Researcher: The target is the UPF0102 protein DEP77_04100 from Bacteroidota: MSKSNSKSETGKFGEDEAALFLVNKGYEILHRNWRCGKDELDIVALHDEILVVVEVKTRTGTAFGMPWESVDDRKQQAIERAALTYLEAFAIDRDLRFDIVSIIVSPDKDVWIDHIENAFVP

The starting minibinder has 70 residues: MRIVVEPFDEETKTWTLTATPDGGEPTVIRVYPSRNILEDPERLAEAKRKGKERIKELAKEYFGVDVEIP

Computed backbone of the complex, before any changes:
Amino acid sequence: MSKSNSKSETGKFGEDEAALFLVNKGYEILHRNWRCGKDELDIVALHDEILVVVEVKTRTGTAFGMPWESVDDRKQQAIERAALTYLEAFAIDRDLRFDIVSIIVSPDKDVWIDHIENAFVP
Amino acid sequence: MRIVVEPFDEETKTWTLTATPDGGEPTVIRVYPSRNILEDPERLAEAKRKGKERIKELAKEYFGVDVEIP
């Protein structure tokens, strides 16, 4: 109850905010929380003829003063693997881009959005 | 790696950092105040001060570099 309840509510808020943000920027949301075995894609969207896979992170308060807690190598590989499966499953012949959207709620209740385009590059 | 930081863009209401590796595609970090901040002039003014620090934090965390904000 405590662990899954709190995480689920925070994650759901962040994903809802990220989806709204992307739609307002002209993205077309294709799927949310698409599962591929043990892996999951938070948001899959189209924008400018590119298939964009978006990992959503939600942070609250100053306890997240460490924005470097981004996607590590293992998570990145899982997302890439799931994205390739998505392209095959839906027969999509488009360029692929991986983004991160961070939804940050500050202590004064301001909401900030960090959008990292092409986050998985050398 | 080439890193370019742009001043706050009054038209788009964003701070932008672009990191371009040699021979690769750029990574673009954009920082947005949410809609409720953009609709309140006092909060937007405060956000402009805070946004500079956020870009500097992201540059340090993501690329390990210290940047100047124009």

Where does it sit?

Modeller: Every structure and binding outcome here comes from computation, not experiment. The binder's third strand pairs, backbone to backbone, with the target strand spanning Val111 to Glu117. Several binder side chains gather around target Trp112, and the binder's helix reaches target Pro67.

Researcher: Call the best design so far the parent. What consequence does changing the binder by E25P have?

Modeller: Essentially none is predicted, so the parent stays. In the loop before the third strand, Glu25 only grazes target Asn118. Proline rests against it, to no evident benefit.

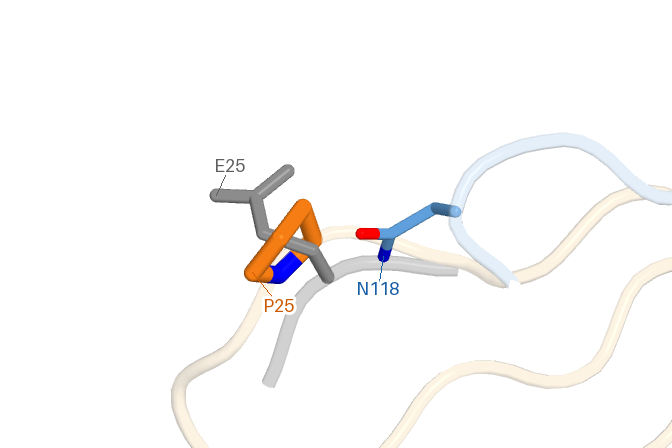
E25P beside target Asn118, with the old side chain gray, the new one orange and the target blue. Throughout, dashed lines are the polar contacts of just the one model drawn; only those that persist from model to model count as bonds in the text.

Researcher: Assess whether N36R damages binding.

Modeller: It doesn't; predicted binding improves, and this becomes the parent. Asn36, in the loop after the third strand, has no lasting target contact. The longer, positive arginine forms a salt bridge with target Asp110, which probably explains the gain.

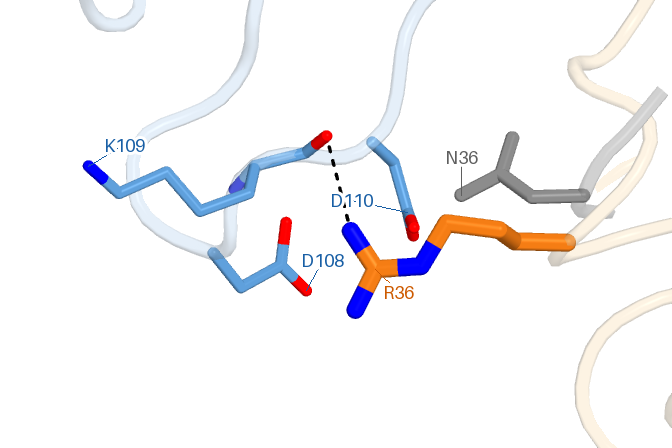
N36R with target Asp108, Lys109 and Asp110.

Researcher: What's the likely effect of S34T?

Modeller: Likely a loss in modelled binding. In that same loop, threonine still touches target Val111 but lacks serine's backbone hydrogen bond to it, and binder Arg36 loses its salt bridge. The branched side chain may reshape this loop, and Ser34 stays.

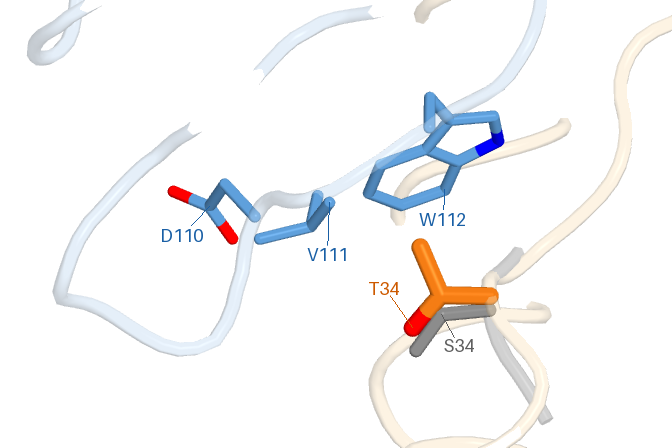
S34T with target Asp110, Val111 and Trp112.

Researcher: With Arg36 in place, does E25P weaken binding?

Modeller: No, predicted binding looks unaffected, and the parent stands. Proline's backbone hydrogen-bonds to target Asn118, which glutamate only brushes. Perhaps offsetting that, binder Ser34 and Ala47 lose their packing against target Val111 and Trp112, respectively.

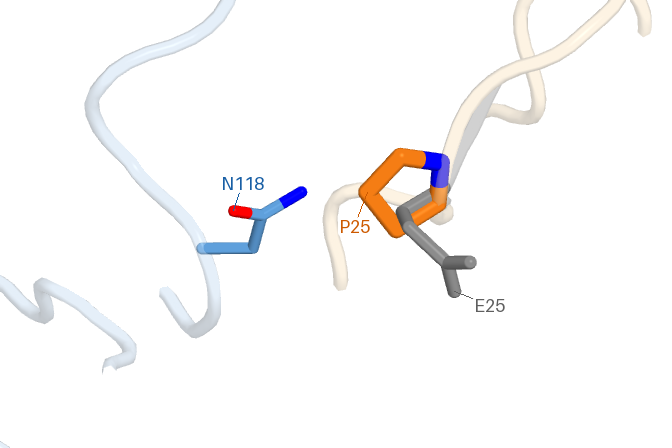
E25P next to target Asn118.

Researcher: Could V31I cost the binder some of its grip?

Modeller: Yes, the predicted grip loosens, so valine stays. Both side chains lie against target Trp112 from the third strand, and the contacts don't explain the difference.

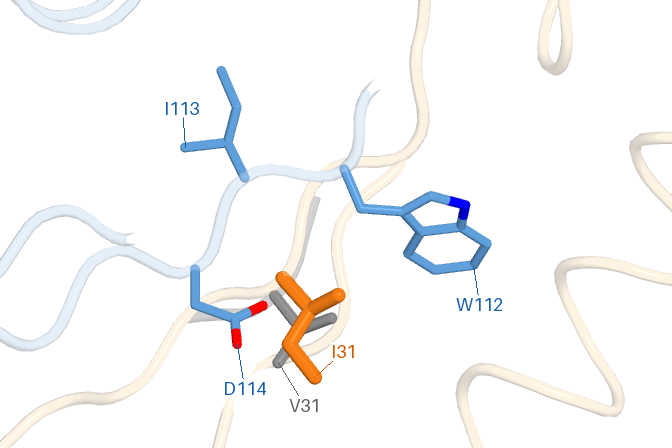
V31I with target Trp112, Ile113 and Asp114.

Researcher: What do R30Q and L58Q together do to binding?

Modeller: It is predicted to weaken, so neither is kept. On the strand, Gln30 trades arginine's salt bridge with target Glu117 for a hydrogen bond to target Lys25. On the helix, where Leu58 makes only glancing contact, Gln58 meets target Trp68 and hydrogen-bonds to Asp114. Either change could be responsible.

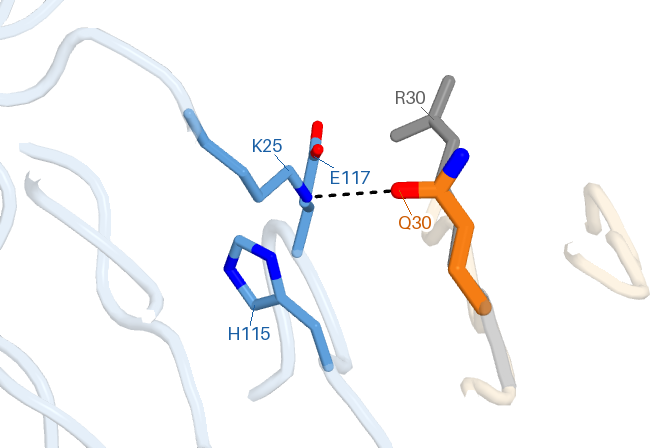
R30Q with target Lys25, His115 and Glu117.

Researcher: Assess whether Y32W with L58V damages binding.

Modeller: It does; predicted binding suffers badly, and both are dropped. On the strand, Trp32 keeps touching target Phe21 but loses tyrosine's hydrogen bond to Lys25 and its packing against Ile113. Val58, like leucine, hardly reaches the target. Binder Arg36 also loses its salt bridge, and Ile37 leaves target Trp112. The blame can't be divided.

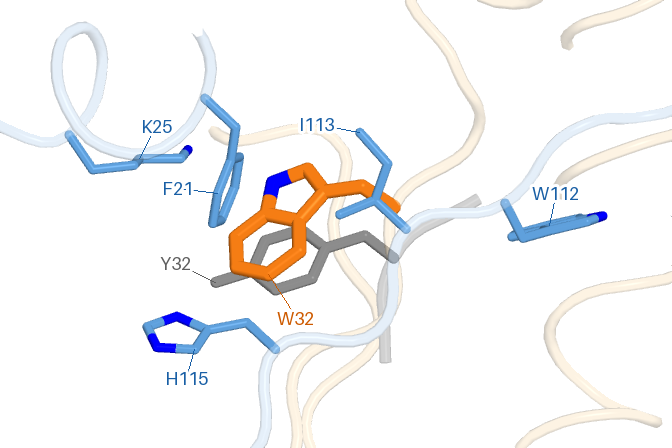
Y32W with target Phe21, Lys25 and Ile113.

Researcher: What's the likely effect of I37K?

Modeller: Likely a gain in modelled binding, making this the parent. Loop residue Ile37 lies against target Asp110 and Trp112, whereas lysine has no settled partner. Binder Ser34 lets go of target Val111, and Arg36 loses its salt bridge, but binder Arg35 now nestles against target Val111 and Ile113 and makes a backbone hydrogen bond to Asp110. The benefit seems indirect, through a rearranged loop.

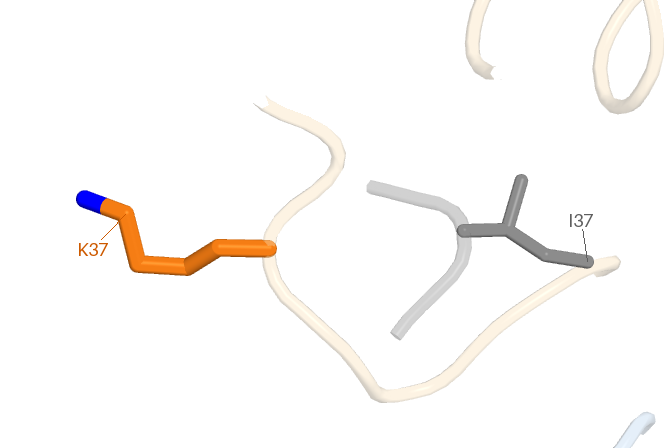
I37K, with the old binder laid onto the new pose and no target residue near enough to draw.

Researcher: Does K50L weaken binding?

Modeller: No, computed binding looks unaffected, and lysine stays. Either residue leans on target Trp112 from the helix, suggesting that lysine's hydrocarbon stem is enough. Binder Arg36 gains a backbone hydrogen bond to target Asp110, while Arg35 leaves target Ile113.

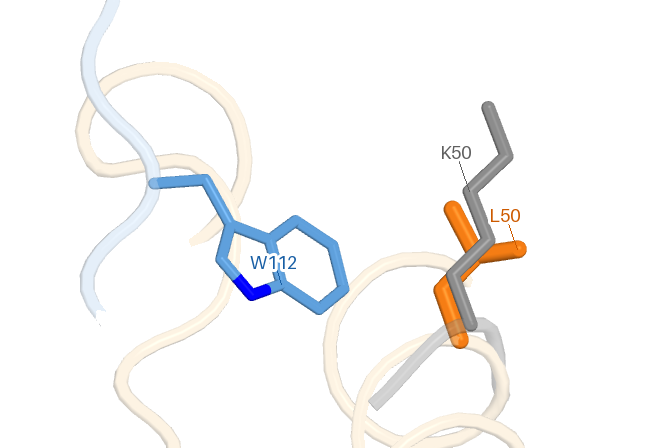
K50L beside target Trp112.

Researcher: Could G51E with E57M cost some grip?

Modeller: Yes, the predicted grip loosens greatly, and both helix changes are discarded. In the parent, Gly51 skims target Trp112 and Glu57 rests on target Met66. This design can't be placed reliably, so its contacts are unknown. Crowding where glycine leaves room is only a guess.

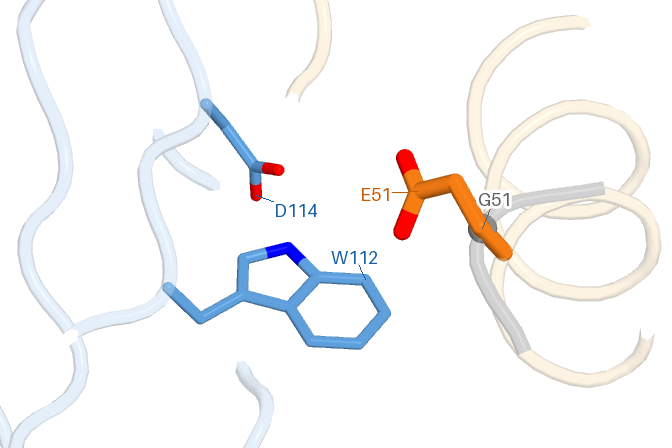
G51E laid onto the parent's pose, with target Trp112 and Asp114.

Researcher: What consequence does R54K have?

Modeller: Predicted binding becomes much weaker, so arginine stays. From the helix, Arg54 contacts target Phe64 and Trp112, hydrogen-bonds to the Gly65 backbone and forms a salt bridge with Asp114. Lysine keeps the charge but lacks the flat guanidinium group, which can bond in several directions. That explanation is tentative, because this design's pose is uncertain.

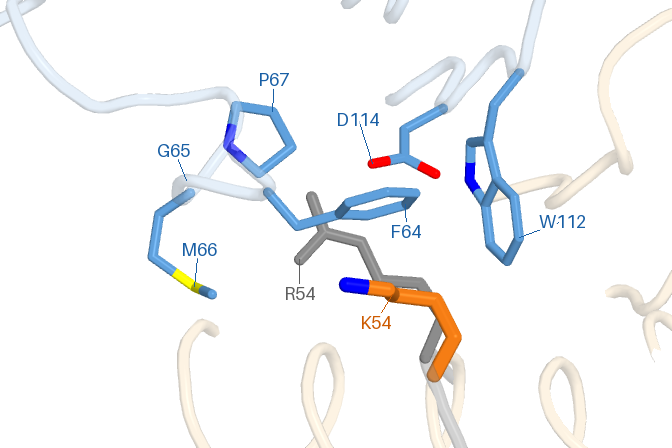
R54K laid onto the parent's pose, with target Phe64, Gly65, Trp112 and Asp114.

Researcher: Assess whether E25S with V31R damages binding.

Modeller: It does, severely in the prediction, so the parent stands. Ser25 preserves the backbone hydrogen bond to target Asn118. Arg31 keeps valine's contact with target Trp112 and adds a salt bridge to Asp114, but binder Arg35 loses its hold on target Asp110, Val111 and Ile113. That may outweigh the new bridge, though neither change is isolated.

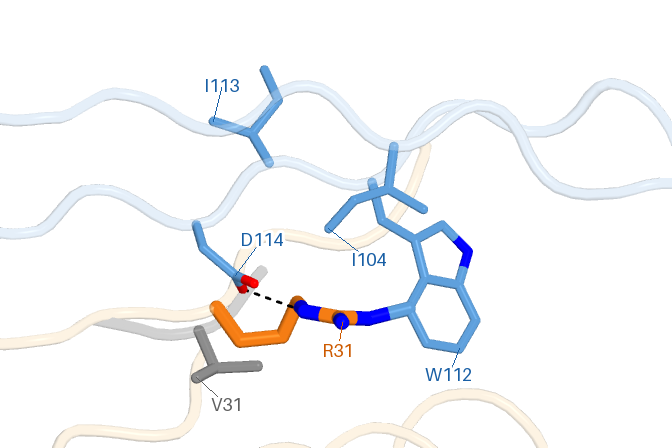
V31R with target Trp112, Ile113 and Asp114.

Researcher: What's the likely effect of E61W?

Modeller: Likely a loss in computed binding, so glutamate remains. From the helix, Glu61 lies against target Met66 and Trp68, while tryptophan covers Pro67, Trp68 and Glu69. Binder Arg54 and Leu58 gain packing against target Asp114, but Arg35 again disengages. The added bulk may disturb the fit farther away.

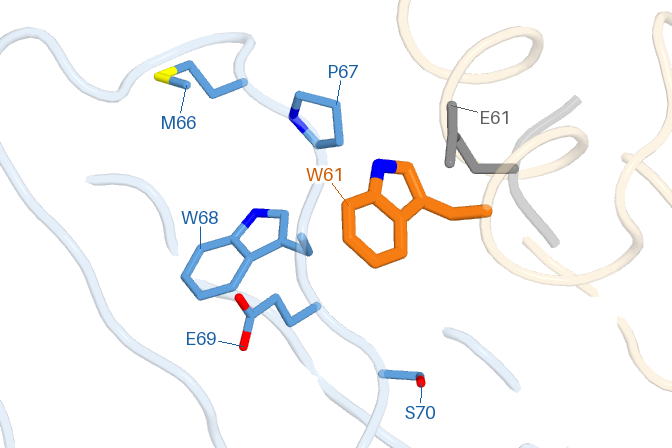
E61W with target Met66, Pro67, Trp68 and Glu69.

Researcher: Does T27L weaken binding?

Modeller: Yes, a large loss is predicted, and threonine stays. Strand residue Thr27 hydrogen-bonds to the backbone of target Asn118. Leucine has no hydroxyl and instead meets target Trp68 and Ile116. The binder shifts, losing hydrogen bonds from Pro26 to target Asn118 and from Tyr32 to target Lys25. Threonine probably helps align the strand.

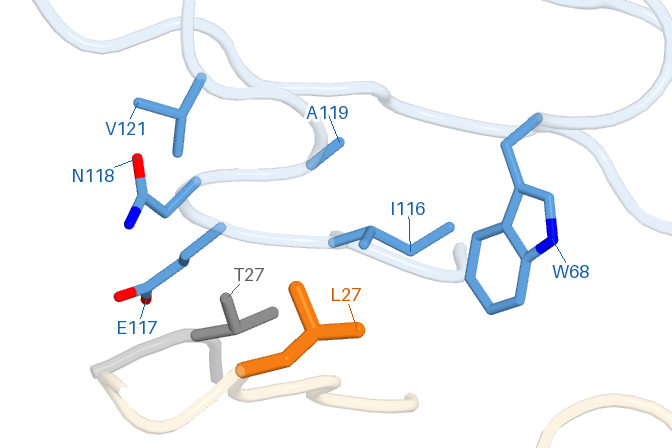
T27L with target Trp68, Ile116 and Asn118.

Researcher: Could R30T cost some grip?

Modeller: No, the predicted grip stays about as before, and so the parent stands. Threonine keeps the backbone pairing with target His115 and loses the Glu117 salt bridge. Possibly compensating, it hydrogen-bonds to target Lys25, taking over from binder Tyr32, and removes a positive charge close to that lysine.

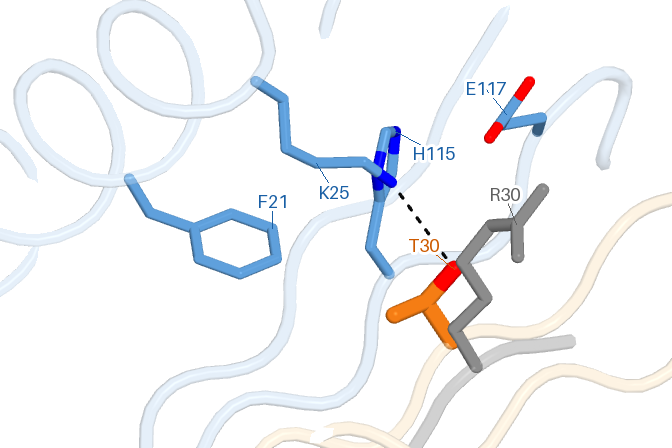
R30T with target Lys25, His115 and Glu117.

Researcher: What consequence do S34T and I69V have together?

Modeller: Predicted binding becomes stronger, and both enter the parent. Thr34 hydrogen-bonds to target Asp110, as Ser34 now does. Near the binder's end, neither Ile69 nor Val69 holds a target contact. The contacts don't explain the gain or credit either change. S34T alone hurts an earlier parent, so the rearranged loop may matter.

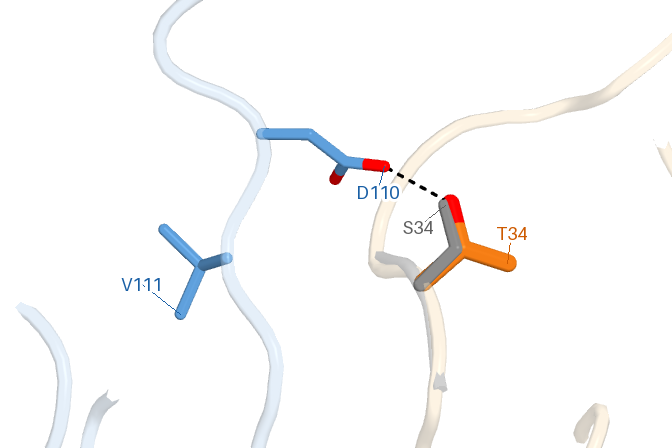
S34T with target Asp110 and Val111.

Researcher: Assess whether R54L damages binding.

Modeller: It does; predicted binding suffers greatly, and arginine is retained. Leucine still touches target Trp112 but gives up Phe64, Gly65 and Asp114, and the hydrogen bonds of binder Thr34 and Arg35 are disrupted or rearranged. With lysine also faring poorly, neither charge nor hydrophobic contact alone seems sufficient here.

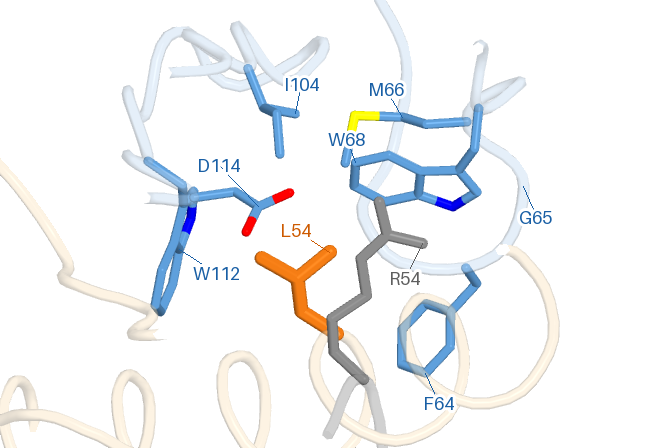
R54L with target Phe64, Gly65, Trp112 and Asp114.

Researcher: What's the likely effect of V28I?

Modeller: Likely no real change in modelled binding, so valine stays. Both branched residues suit a strand, pair with the backbone of target Glu117 and rest against that residue. The extra carbon apparently adds little.

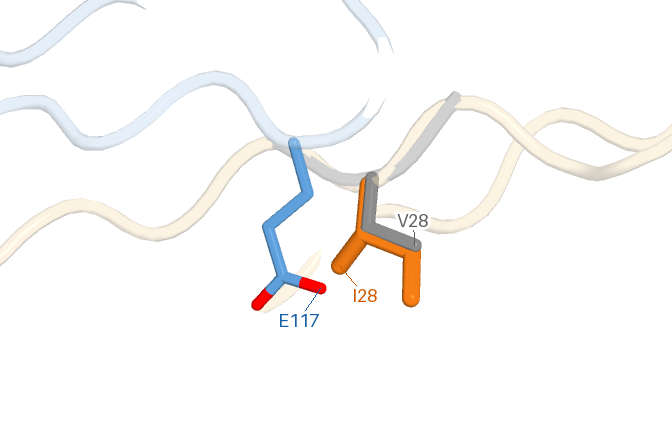
V28I beside target Glu117.

Researcher: Which design is best overall?

Modeller: The one carrying S34T, N36R, I37K and I69V, which has a confidently modelled interface and is predicted to bind far better than the start: MRIVVEPFDEETKTWTLTATPDGGEPTVIRVYPTRRKLEDPERLAEAKRKGKERIKELAKEYFGVDVEVP

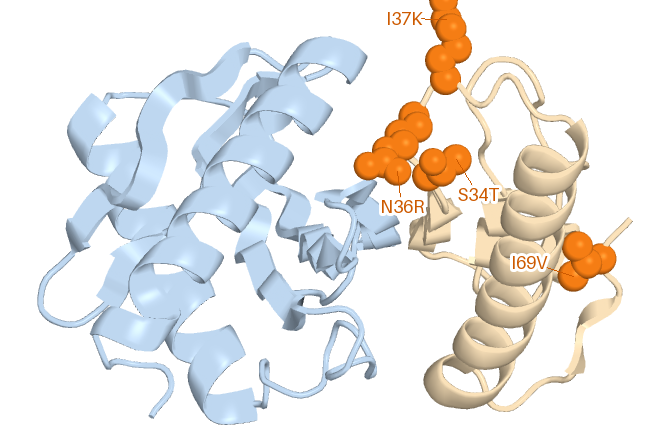
The final complex, with the target pale blue, the binder pale orange and the side chains that differ from the start as orange spheres.

Researcher: What does this target want from a binder?

Modeller: The predictions favor a strand paired with target Ile113, His115 and Glu117. Along it, they favor a small hydrogen-bonding threonine at 27 for target Asn118, a compact valine at 31 against target Trp112, and probably tyrosine at 32 for target Phe21 and Lys25. On the helix, they favor arginine at 54, joining aromatic packing with a salt bridge to target Asp114. In the loop between, they favor positive residues: Arg35 against target Val111 and Ile113, Arg36 bridging to target Asp108 in the final design, and Lys37 apparently helping indirectly.

Binder positions 25, 28, 30 and 50 tolerate the single changes tried. The predictions argue against replacing Arg54, putting leucine at 27, enlarging Val31 or placing tryptophan at 61, even where a new contact appears.